The target was a response regulatory domain-containing protein from Hyphomicrobiales.

Target sequence: MVDAPKTSLVVCVEDDEPVRDALRGLLRANGMRVVAFASAEEFLASAELHTAACLVTDIQLGGISGLDLLDRLSGMTRRIPSILITAHSNVAAGDRARNSGALKTFLKPVSPTDLLEAIRGALATQQGA

Starting binder sequence: SELEEEAIALYYQIIFLAAQLAKFWNRKKGGGMTEEDIKQFEKQMKELRKRIKKFRKLLKELQ

Structure prediction before any mutation:
């Protein structure tokens, strides 16, 4: 496993290709290294699982949900600061999100500037040594 | 240049908002949008229009 404190990788999980591509472009245009996956399963099977400094995931995914993903990650010794994005209009699903350990949960459509601010905050927690 | 970098960043903000709004709209065709969903959609449409207006100004400054 490569530990590169000067290099911070943002991982995005989003099943909609146009949104996924736009998110990748947004982050790259703001000076971030980013890898985007169409599913949580692809991320979980990837080498990036071990190097990600920040995770941005949609809750509603075609496979396991973003909440299921965070549950899986909670068992790891290394914590990945995580940001959830959801389309839910029903706050009843919000209990799980609040208990997920995510740094921030956004309702879709999410403001680009708010998302970037949250990601920068998450990356700052990884660089504190 | 700093102005070019600002324009590129703003362009991607616009694309990101537009892609999300398109996805949101397509789900409306399937039904199920709440009053809260509609308010959030309208808020982000306003944000998109503001960014497009700013982007057009920046493009003029780059000429």
């Amino acid at each position: 496993m490569v530990d590169a404190p000067k290099t911070s990788l943002v991982v995005c999980v989003e099943d909609d290709e146009p949104v996924r591509d736009a998110l990748r472009g947004l982050l790259r245009a703001n000076g971030m290294r980013v890898v985007a996956f169409a599913s949580a399963e692809e991320f979980l099977a990837s080498a990036e699982l071990h190097t990600a400094a920040c995770l941005v995931t949609d809750i509603q995914l075609g496979g396991i949900s973003g909440l299921d993903l965070l549950d899986r990650l909670s068992g790891m010794t290394r914590r990945i600061p995580s940001i959830l994005i959801t389309a839910h209009s029903n706050v009843a699903a919000g209990d799980r999100a609040r208990n997920s350990g995510a740094l921030k949960t956004f309702l879709k459509p999410v403001s680009p500037t708010d998302l970037l601010e949250a990601i920068r905050g998450a990356l700052a927690t990884q660089q504190g040594a | 240049s700093e102005l070019e970098e600002e324009a590129i960043a703003l362009y991607y903000q616009i694309i990101f908002l537009a892609a999300q709004l398109a996805k949101f709209w397509n789900r409306k065709k399937g039904g199920g949008m709440t009053e809260e969903d509609i308010k959030q959609f309208e808020k982000q449409m306003k944000e998109l229009r503001k960014r497009i207006k700013k982007f057009r100004k920046l493009l003029k400054e780059l000429q």

All structures and binding outcomes described here were predicted by computation, and none was measured in an assay.

## Candidate 1: the first helix

Y12M/Q13R/I15V/Q20M altered the binder's first helix. Tyr12 had rested on the target's Gly25, Leu26 and Ala29, Gln13 on its Leu26 and Pro112, and Ile15 on its Ala22. Gln20 had met the target's Pro109 and Val110, hydrogen-bonding to the Val110 backbone.

The candidate scored far below the baseline, the starting design, which stayed in place. It could not be reliably positioned on the target, so no new contacts or single cause could be identified.

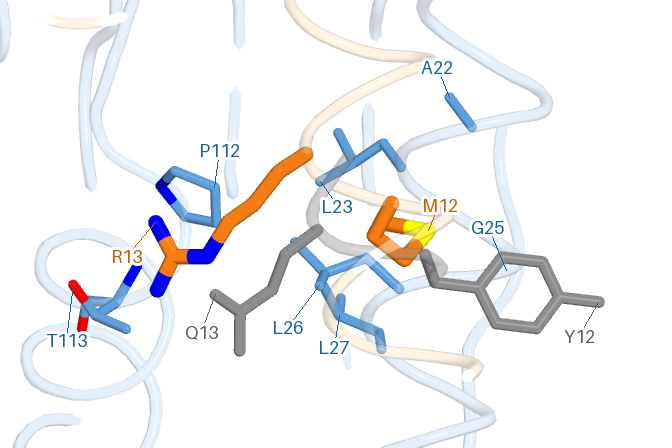
Y12M and Q13R are overlaid on the earlier pose near target Gly25, Leu26 and Pro112, with old side chains gray, new ones orange and target residues blue. Only one of the repeated predictions is pictured each time, with dashes for its possible hydrogen bonds; the discussion ignores those that don't recur across predictions.

## Candidate 2: position 16

F16Q replaced a ring that lay in a hydrophobic patch formed by the target's Ala22, Leu23, Leu26, Val110, Pro112 and Leu115.

This scored below the baseline. The binder adopted a different pose, with Gln16 against target Pro109 and Val110 and hydrogen-bonded to the Val110 backbone. A polar amide was probably a poor substitute for the ring on so nonpolar a surface.

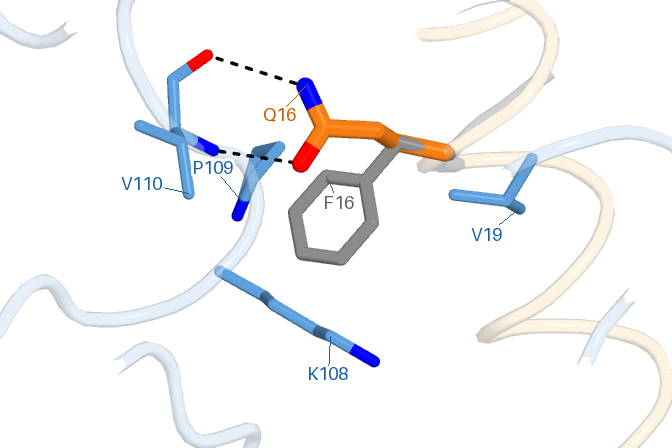
F16Q is shown near target Pro109 and Val110, with the old binder overlaid on the new pose.

## Candidate 3: positions 9 and 37

A9L/D37E lengthened a side chain in each helix. Ala9 had only grazed the target's Ala29, and Asp37 had no consistent partner.

The pair scored above the baseline and was carried forward. Leu9 reached target Ala29 and Asn30, and Glu37 hydrogen-bonded to target His88, although binder Ala19 lost touch with target Pro18. Extra reach plausibly helped, but neither mutation was tested alone.

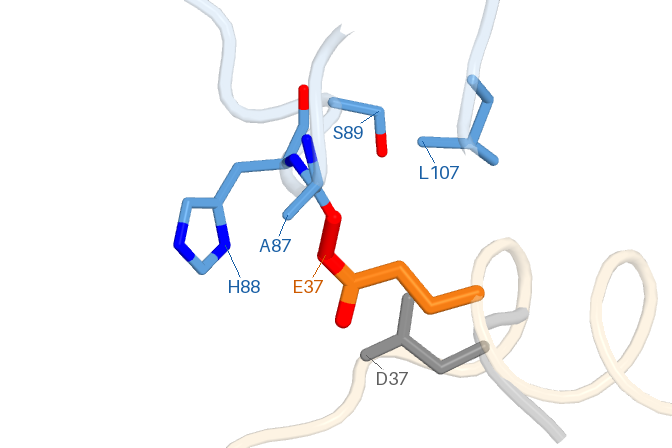
D37E is shown beside target Ala87, His88, Ser89 and Leu107.

## Candidate 4: both helices

In Q20L/F24H/E36S/R51H, the outgoing Gln20 and Phe24 had both leaned on target Pro109, with Gln20 also bonded to the Val110 backbone. Glu36 had hydrogen-bonded to target Ser89 and touched Leu107, while Arg51 had skimmed target Ser111, Pro112 and Thr113.

The result fell below the baseline. Leu20 turned to target Val19, Ser36 lost steady contact, and the histidines made only faint contacts. Binder Arg27 gained a hydrogen bond to target Gln60, but binder Gln40 lost one to the Pro109 backbone. The weakened hold on that target loop may have contributed.

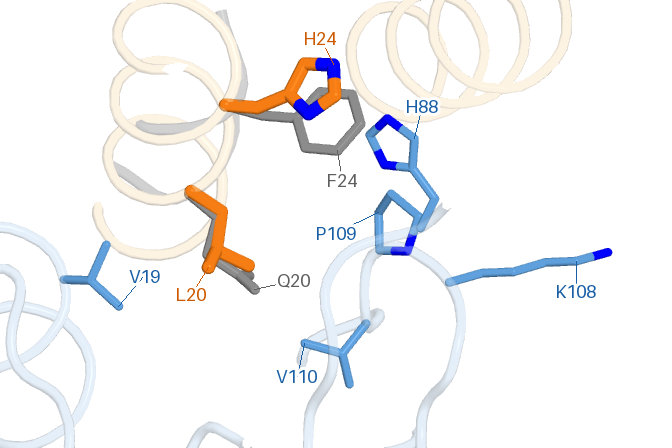
Q20L and F24H are shown near target Val19, His88, Pro109 and Val110.

## Candidate 5: positions 20 and 41

Q20T/F41W exchanged Gln20, with its bond to the target's Val110 backbone, and Phe41, which lightly touched target Pro109.

It scored below the baseline, despite a new salt bridge from binder Arg27 to target Asp15. Trp41 remained marginal, and Thr20, like leucine before it, settled on target Val19. Both replacements gave up the backbone bond, suggesting that glutamine's length and amide mattered, though neither was isolated.

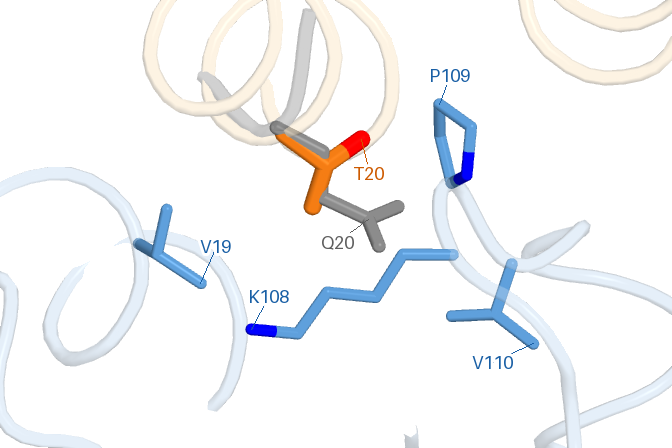
Q20T is shown among target Val19, Lys108, Pro109 and Val110.

## Candidate 6: aliphatic swaps and a charge reversal

L9I/Y12V/I15L/E37K changed Leu9, Tyr12 and Ile15, which lined the target helix from Ala22 to Asn30, and Glu37, the partner of target His88.

This candidate also scored below the baseline. Val12 kept the tyrosine's partners, but Ile9 and Leu15 held theirs only loosely, and Lys37 made no hydrogen bond to His88. Looser packing and the lost bond were both plausible costs.

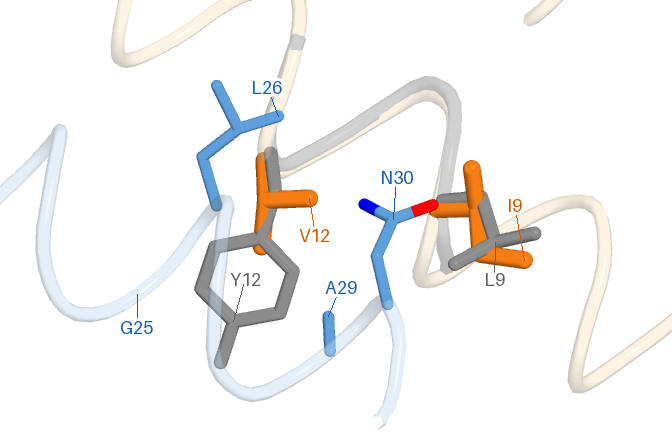
Y12V and L9I are shown against target Gly25, Leu26, Ala29 and Asn30.

## Candidate 7: nonpolar replacements

L9V/Y12F/L17F/E37L revisited Leu9 and Tyr12, on the target's Gly25–Asn30 stretch, and Glu37, at its His88. It also replaced Leu17, which lay against target Pro112.

The combination landed far below the baseline. Val9 lost target Asn30, Phe12 lost Ala29, Phe17 had no steady partner and Leu37 could not hydrogen-bond. Binder Phe16 also lost target Leu115, and binder Gln40 its backbone bond. These scattered losses apparently outweighed the gains, which included a salt bridge from binder Lys43 to target Asp114.

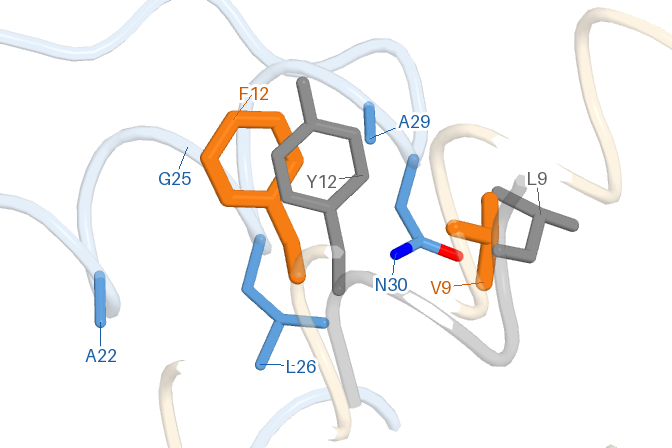
Y12F and L9V are shown along the target helix from Ala22 to Asn30.

## Candidate 8: position 12

Y12T put a small side chain where tyrosine had covered the target's Gly25, Leu26 and Ala29.

The mutation scored above the baseline and joined it. Thr12 kept the same partners, so the ring was dispensable. The gains appeared far away, at target Ser89: binder Thr34 hydrogen-bonded to it, Glu36 rested against it and Glu37 bonded to its backbone. A smaller residue may have let the binder settle differently, although the local contacts did not establish this.

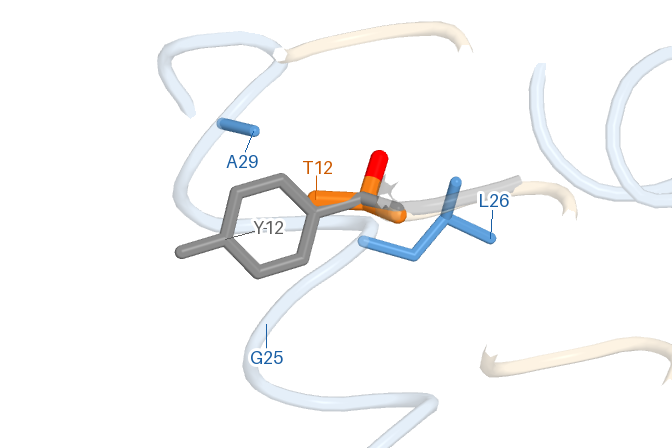
Y12T is shown facing target Gly25, Leu26 and Ala29.

## Candidate 9: position 51

R51K replaced an arginine that only brushed the target's Pro112 and Thr113.

It scored about level with the baseline, which was retained. Lys51 grazed Thr113 alone. Swapping one long, positive side chain for another probably mattered little at the edge of the interface.

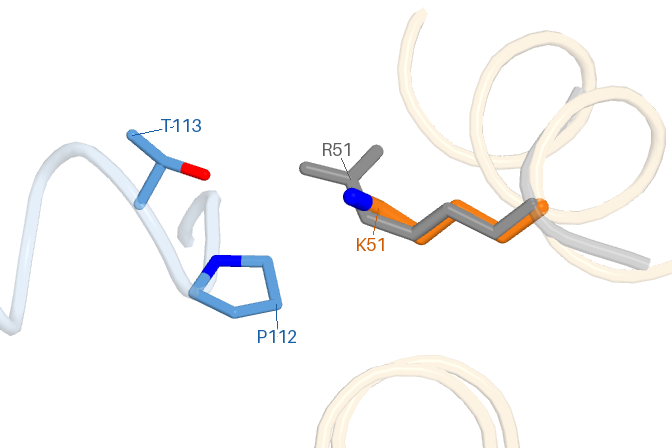
R51K is shown near target Pro112 and Thr113.

## Candidate 10: position 44

Q44V shortened a second-helix residue that had spanned the target's Pro109 and Ser111.

The candidate came in below the baseline. Val44 reached only Pro109, and binder Gln40 lost a hydrogen bond to the backbone of target Leu107. Valine was probably too short to support this part of the interface, and it is also less favorable in a helix.

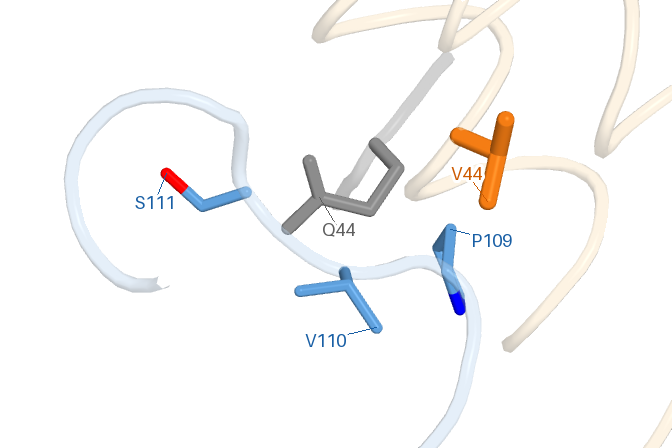
Q44V is shown beside target Pro109, Val110 and Ser111.

## Candidate 11: position 37

E37H removed a glutamate that lay against the target's Ser89 and Leu107 and hydrogen-bonded to the Ser89 backbone.

Histidine scored below the baseline. It bonded to the backbone of target Ala87 instead. Binder Glu36 gained a bond to Ser89, but Thr34 lost one, and binder Arg27 lost its bond to target His88 while approaching the like-charged Lys108. A flexible carboxylate seemed to suit this loop's polar network better than a ring.

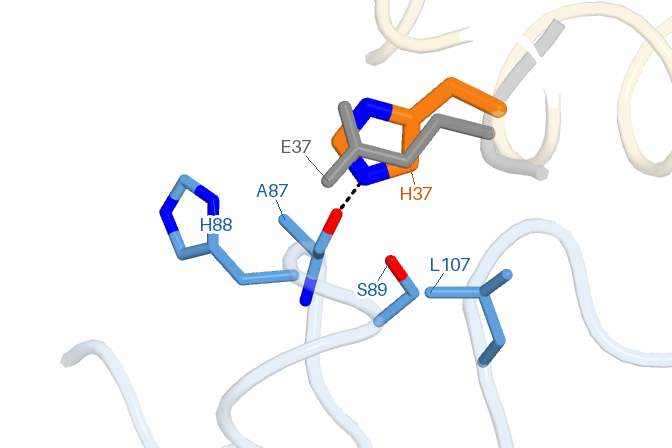
E37H is shown with target Ala87, His88, Ser89 and Leu107.

## Candidate 12: moving charges along the first helix

T12K/Q13Y/A19K/K23S replaced Thr12, on target Gly25, Leu26 and Ala29, Gln13, on target Pro112, and Ala19, on target Val19. The outgoing Lys23 had formed salt bridges with the target's Glu14, Asp15 and Asp58, but sat near its positive Lys108.

The candidate scored roughly even with the baseline and was not adopted. Lys12 kept the same partners, Tyr13 added a hydrogen bond to target Thr113, and Lys19 spread over target Pro18, Val19 and Ala22. Ser23 hydrogen-bonded to target Asp16. These gains, with relief from repulsion, may have balanced the lost salt bridges.

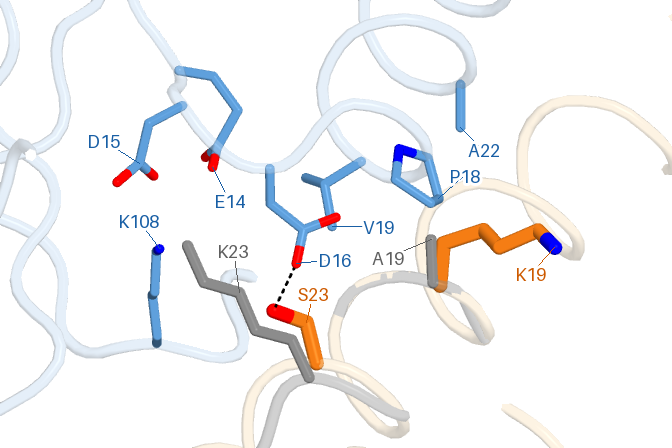
K23S and A19K are shown near target Glu14, Asp15, Asp16, Pro18, Val19 and Ala22.

## Candidate 13: acids in the first helix

Q13E/I15D/K23S/M33F again removed Lys23 from the target's acidic cluster. Gln13 had touched target Pro112, Ile15 had touched target Ala22, and the binder's loop residue Met33 had no regular contact.

Once more the score was about the same as the baseline, which stood. Glu13 stayed on Pro112, Asp15 just reached Ala22, Ser23 bonded to target Asp16, and Phe33 found no partner. The salt bridges again appeared replaceable.

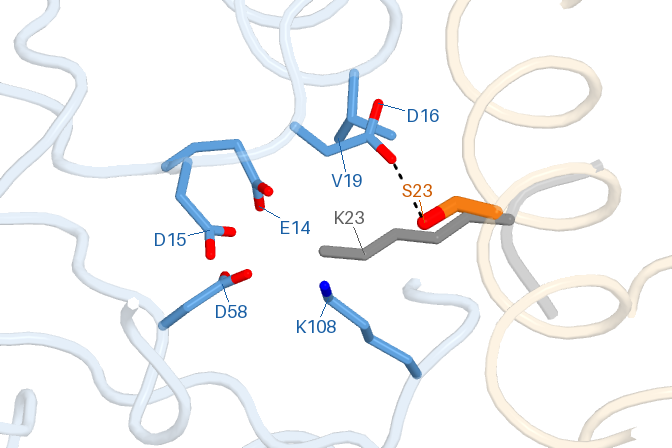
K23S is shown among target Glu14, Asp15, Asp16, Asp58 and Lys108.

## Candidate 14: the first helix and the loop

A19K/K23S/F24T/T34S replaced Ala19, on target Val19, and the salt-bridging Lys23. Phe24 by then only skimmed target Pro109, while Thr34 hydrogen-bonded to target Ser89.

This set scored above the baseline and became the new one. Lys19 covered target Pro18, Val19 and Ala22, presumably with its hydrocarbon stem, as binder Ile15 loosened from Ala22. Ser23 bonded to target Asp16, Ser34 preserved the Ser89 bond, and Thr24 lightly met target Lys108 and Pro109. Because A19K/K23S had also appeared in a neutral candidate, the gain could not be assigned to that pair alone.

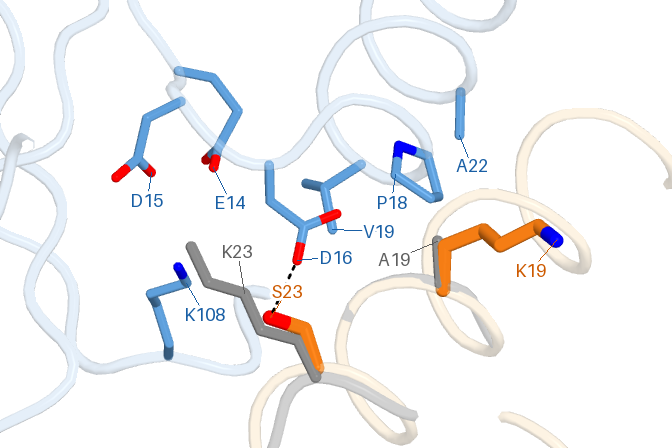
K23S and A19K are shown facing target Asp16, Pro18, Val19, Ala22 and Lys108.

## Candidate 15: positions 15 to 17 and 40

I15L/F16P/L17F/Q40S changed Phe16, in the target's hydrophobic patch, and its neighbors Ile15 and Leu17, near target Ala22 and Pro112 respectively. Gln40 had touched target Leu107 and bonded to the Pro109 backbone.

The score dropped far below the baseline, and no dependable binding arrangement emerged. Proline was a likely contributor, since it removes the aromatic ring and disrupts helical hydrogen bonding, but it was not tested alone.

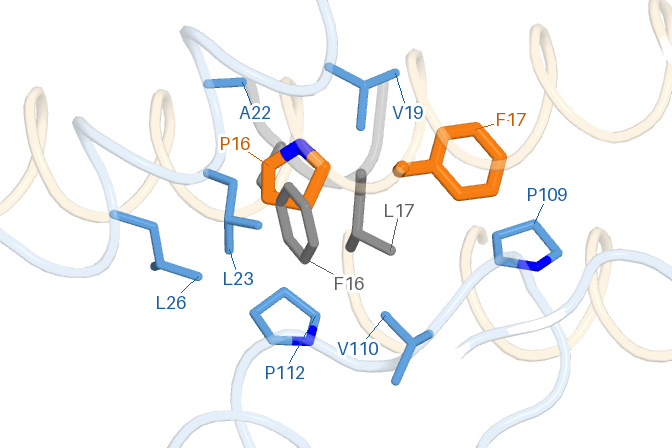
F16P and L17F are overlaid on the earlier pose near target Ala22, Leu23, Leu26 and Pro112.

## Candidate 16: positions 16 and 44

F16V/Q44Y shrank Phe16, which bridged the target's Ala22–Leu26 region and its Val110, Pro112 and Leu115. It also enlarged Gln44, on target Pro109 and Ser111.

The pair scored far below the baseline. Tyr44 kept its partners, whereas Val16 reached only target Ala22, Leu23 and Leu26. Binder Leu9, Thr12 and Arg51 also lost contacts. An underfilled patch was the likelier explanation, though tyrosine may have shared the cost.

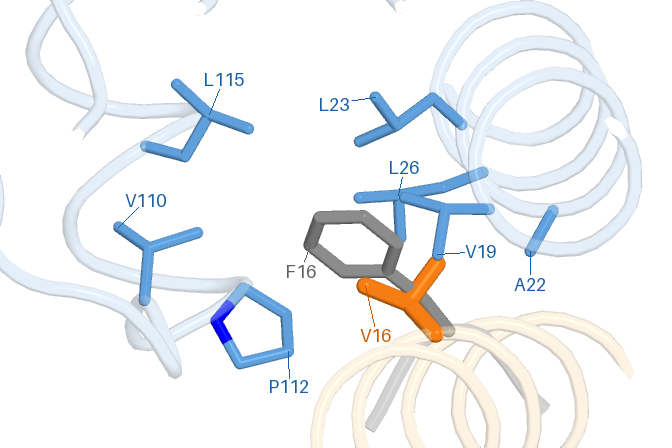
F16V is shown amid target Ala22, Leu23, Leu26, Val110, Pro112 and Leu115.

## Candidate 17: positions 13, 16, 28 and 51

Q13L/F16M/K28R/R51N replaced Gln13, on target Pro112, and Phe16, in the hydrophobic patch. Lys28 and Arg51 had hydrogen-bonded to target His88 and Thr113, respectively.

It finished below the baseline. Leu13 kept Pro112, and Met16 covered much of the patch but missed target Val110 and Leu115. Arg28 and Asn51 had no steady partners. Incomplete filling and the lost bonds could each have contributed.

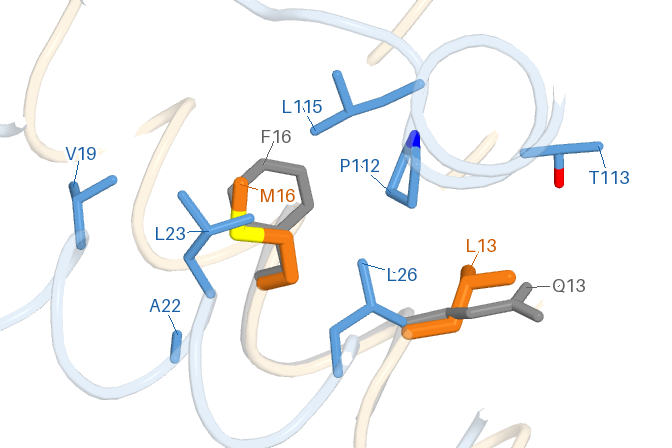
F16M and Q13L are shown near target Leu23, Leu26, Pro112 and Leu115.

## Candidate 18: positions 13 and 37

Q13E/E37W changed Gln13, beside target Pro112, and Glu37, which nestled among target His88, Ser89 and Leu107 and bonded to both the side chain and backbone of Ser89.

This scored below the baseline. Glu13 held its contact, but Trp37 merely brushed target Ala87 and Leu107. Since Q13E had appeared in a neutral candidate, losing the bonds at position 37 was the more probable cause.

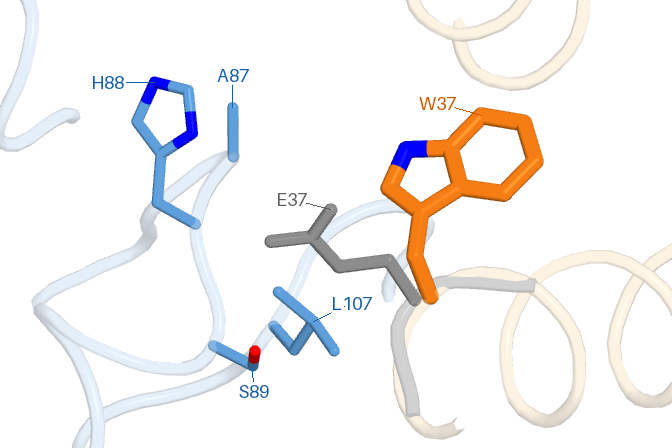
E37W is shown beside target Ala87, His88, Ser89 and Leu107.

## What the predictions favored

The best design was candidate 14, which carried A9L/Y12T/A19K/K23S/F24T/T34S/D37E. It scored far above the starting design, with a confidently predicted interface.

Final binder sequence: SELEEEAILLYTQIIFLAKQLASTWNRKKGGGMSEEEIKQFEKQMKELRKRIKKFRKLLKELQ

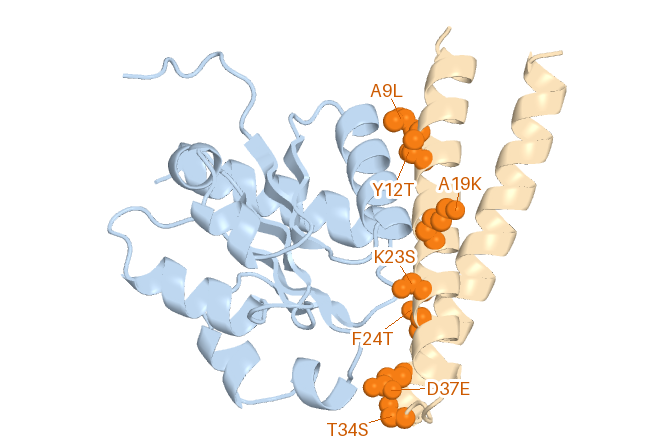
The final complex is shown with the target pale blue, the binder pale orange and the side chains that differ from the start as orange spheres.

The predictions favored a large hydrophobic ring at binder position 16, reaching from the target's Ala22–Leu26 region across to Val110, Pro112 and Leu115. Binder Leu9, a small Thr12 and the long stem of Lys19 extended the contact along the target helix, while Leu17 and Leu21 rested on the target's Pro112 and Pro109.

The target's loops favored polar side chains with the right reach. Binder Gln20 and Gln40 bonded to the backbone at Val110 and Pro109, and Gln44 spanned Pro109 and Ser111. Binder Glu37, supported by Ser34, Glu36 and Lys28, engaged the target's His88–Ser89 loop. Serine sufficed at binder position 23, and positions 13 and 15 tolerated acids.

The predictions argued against replacing binder Phe16 with a smaller or polar residue, removing the amide of Gln20, shortening Gln44, or exchanging Glu37 for a ring, a nonpolar group or a positive charge. Of these warnings, only F16Q, Q44V and E37H had been tested alone, and the rest were inferred from combined mutations.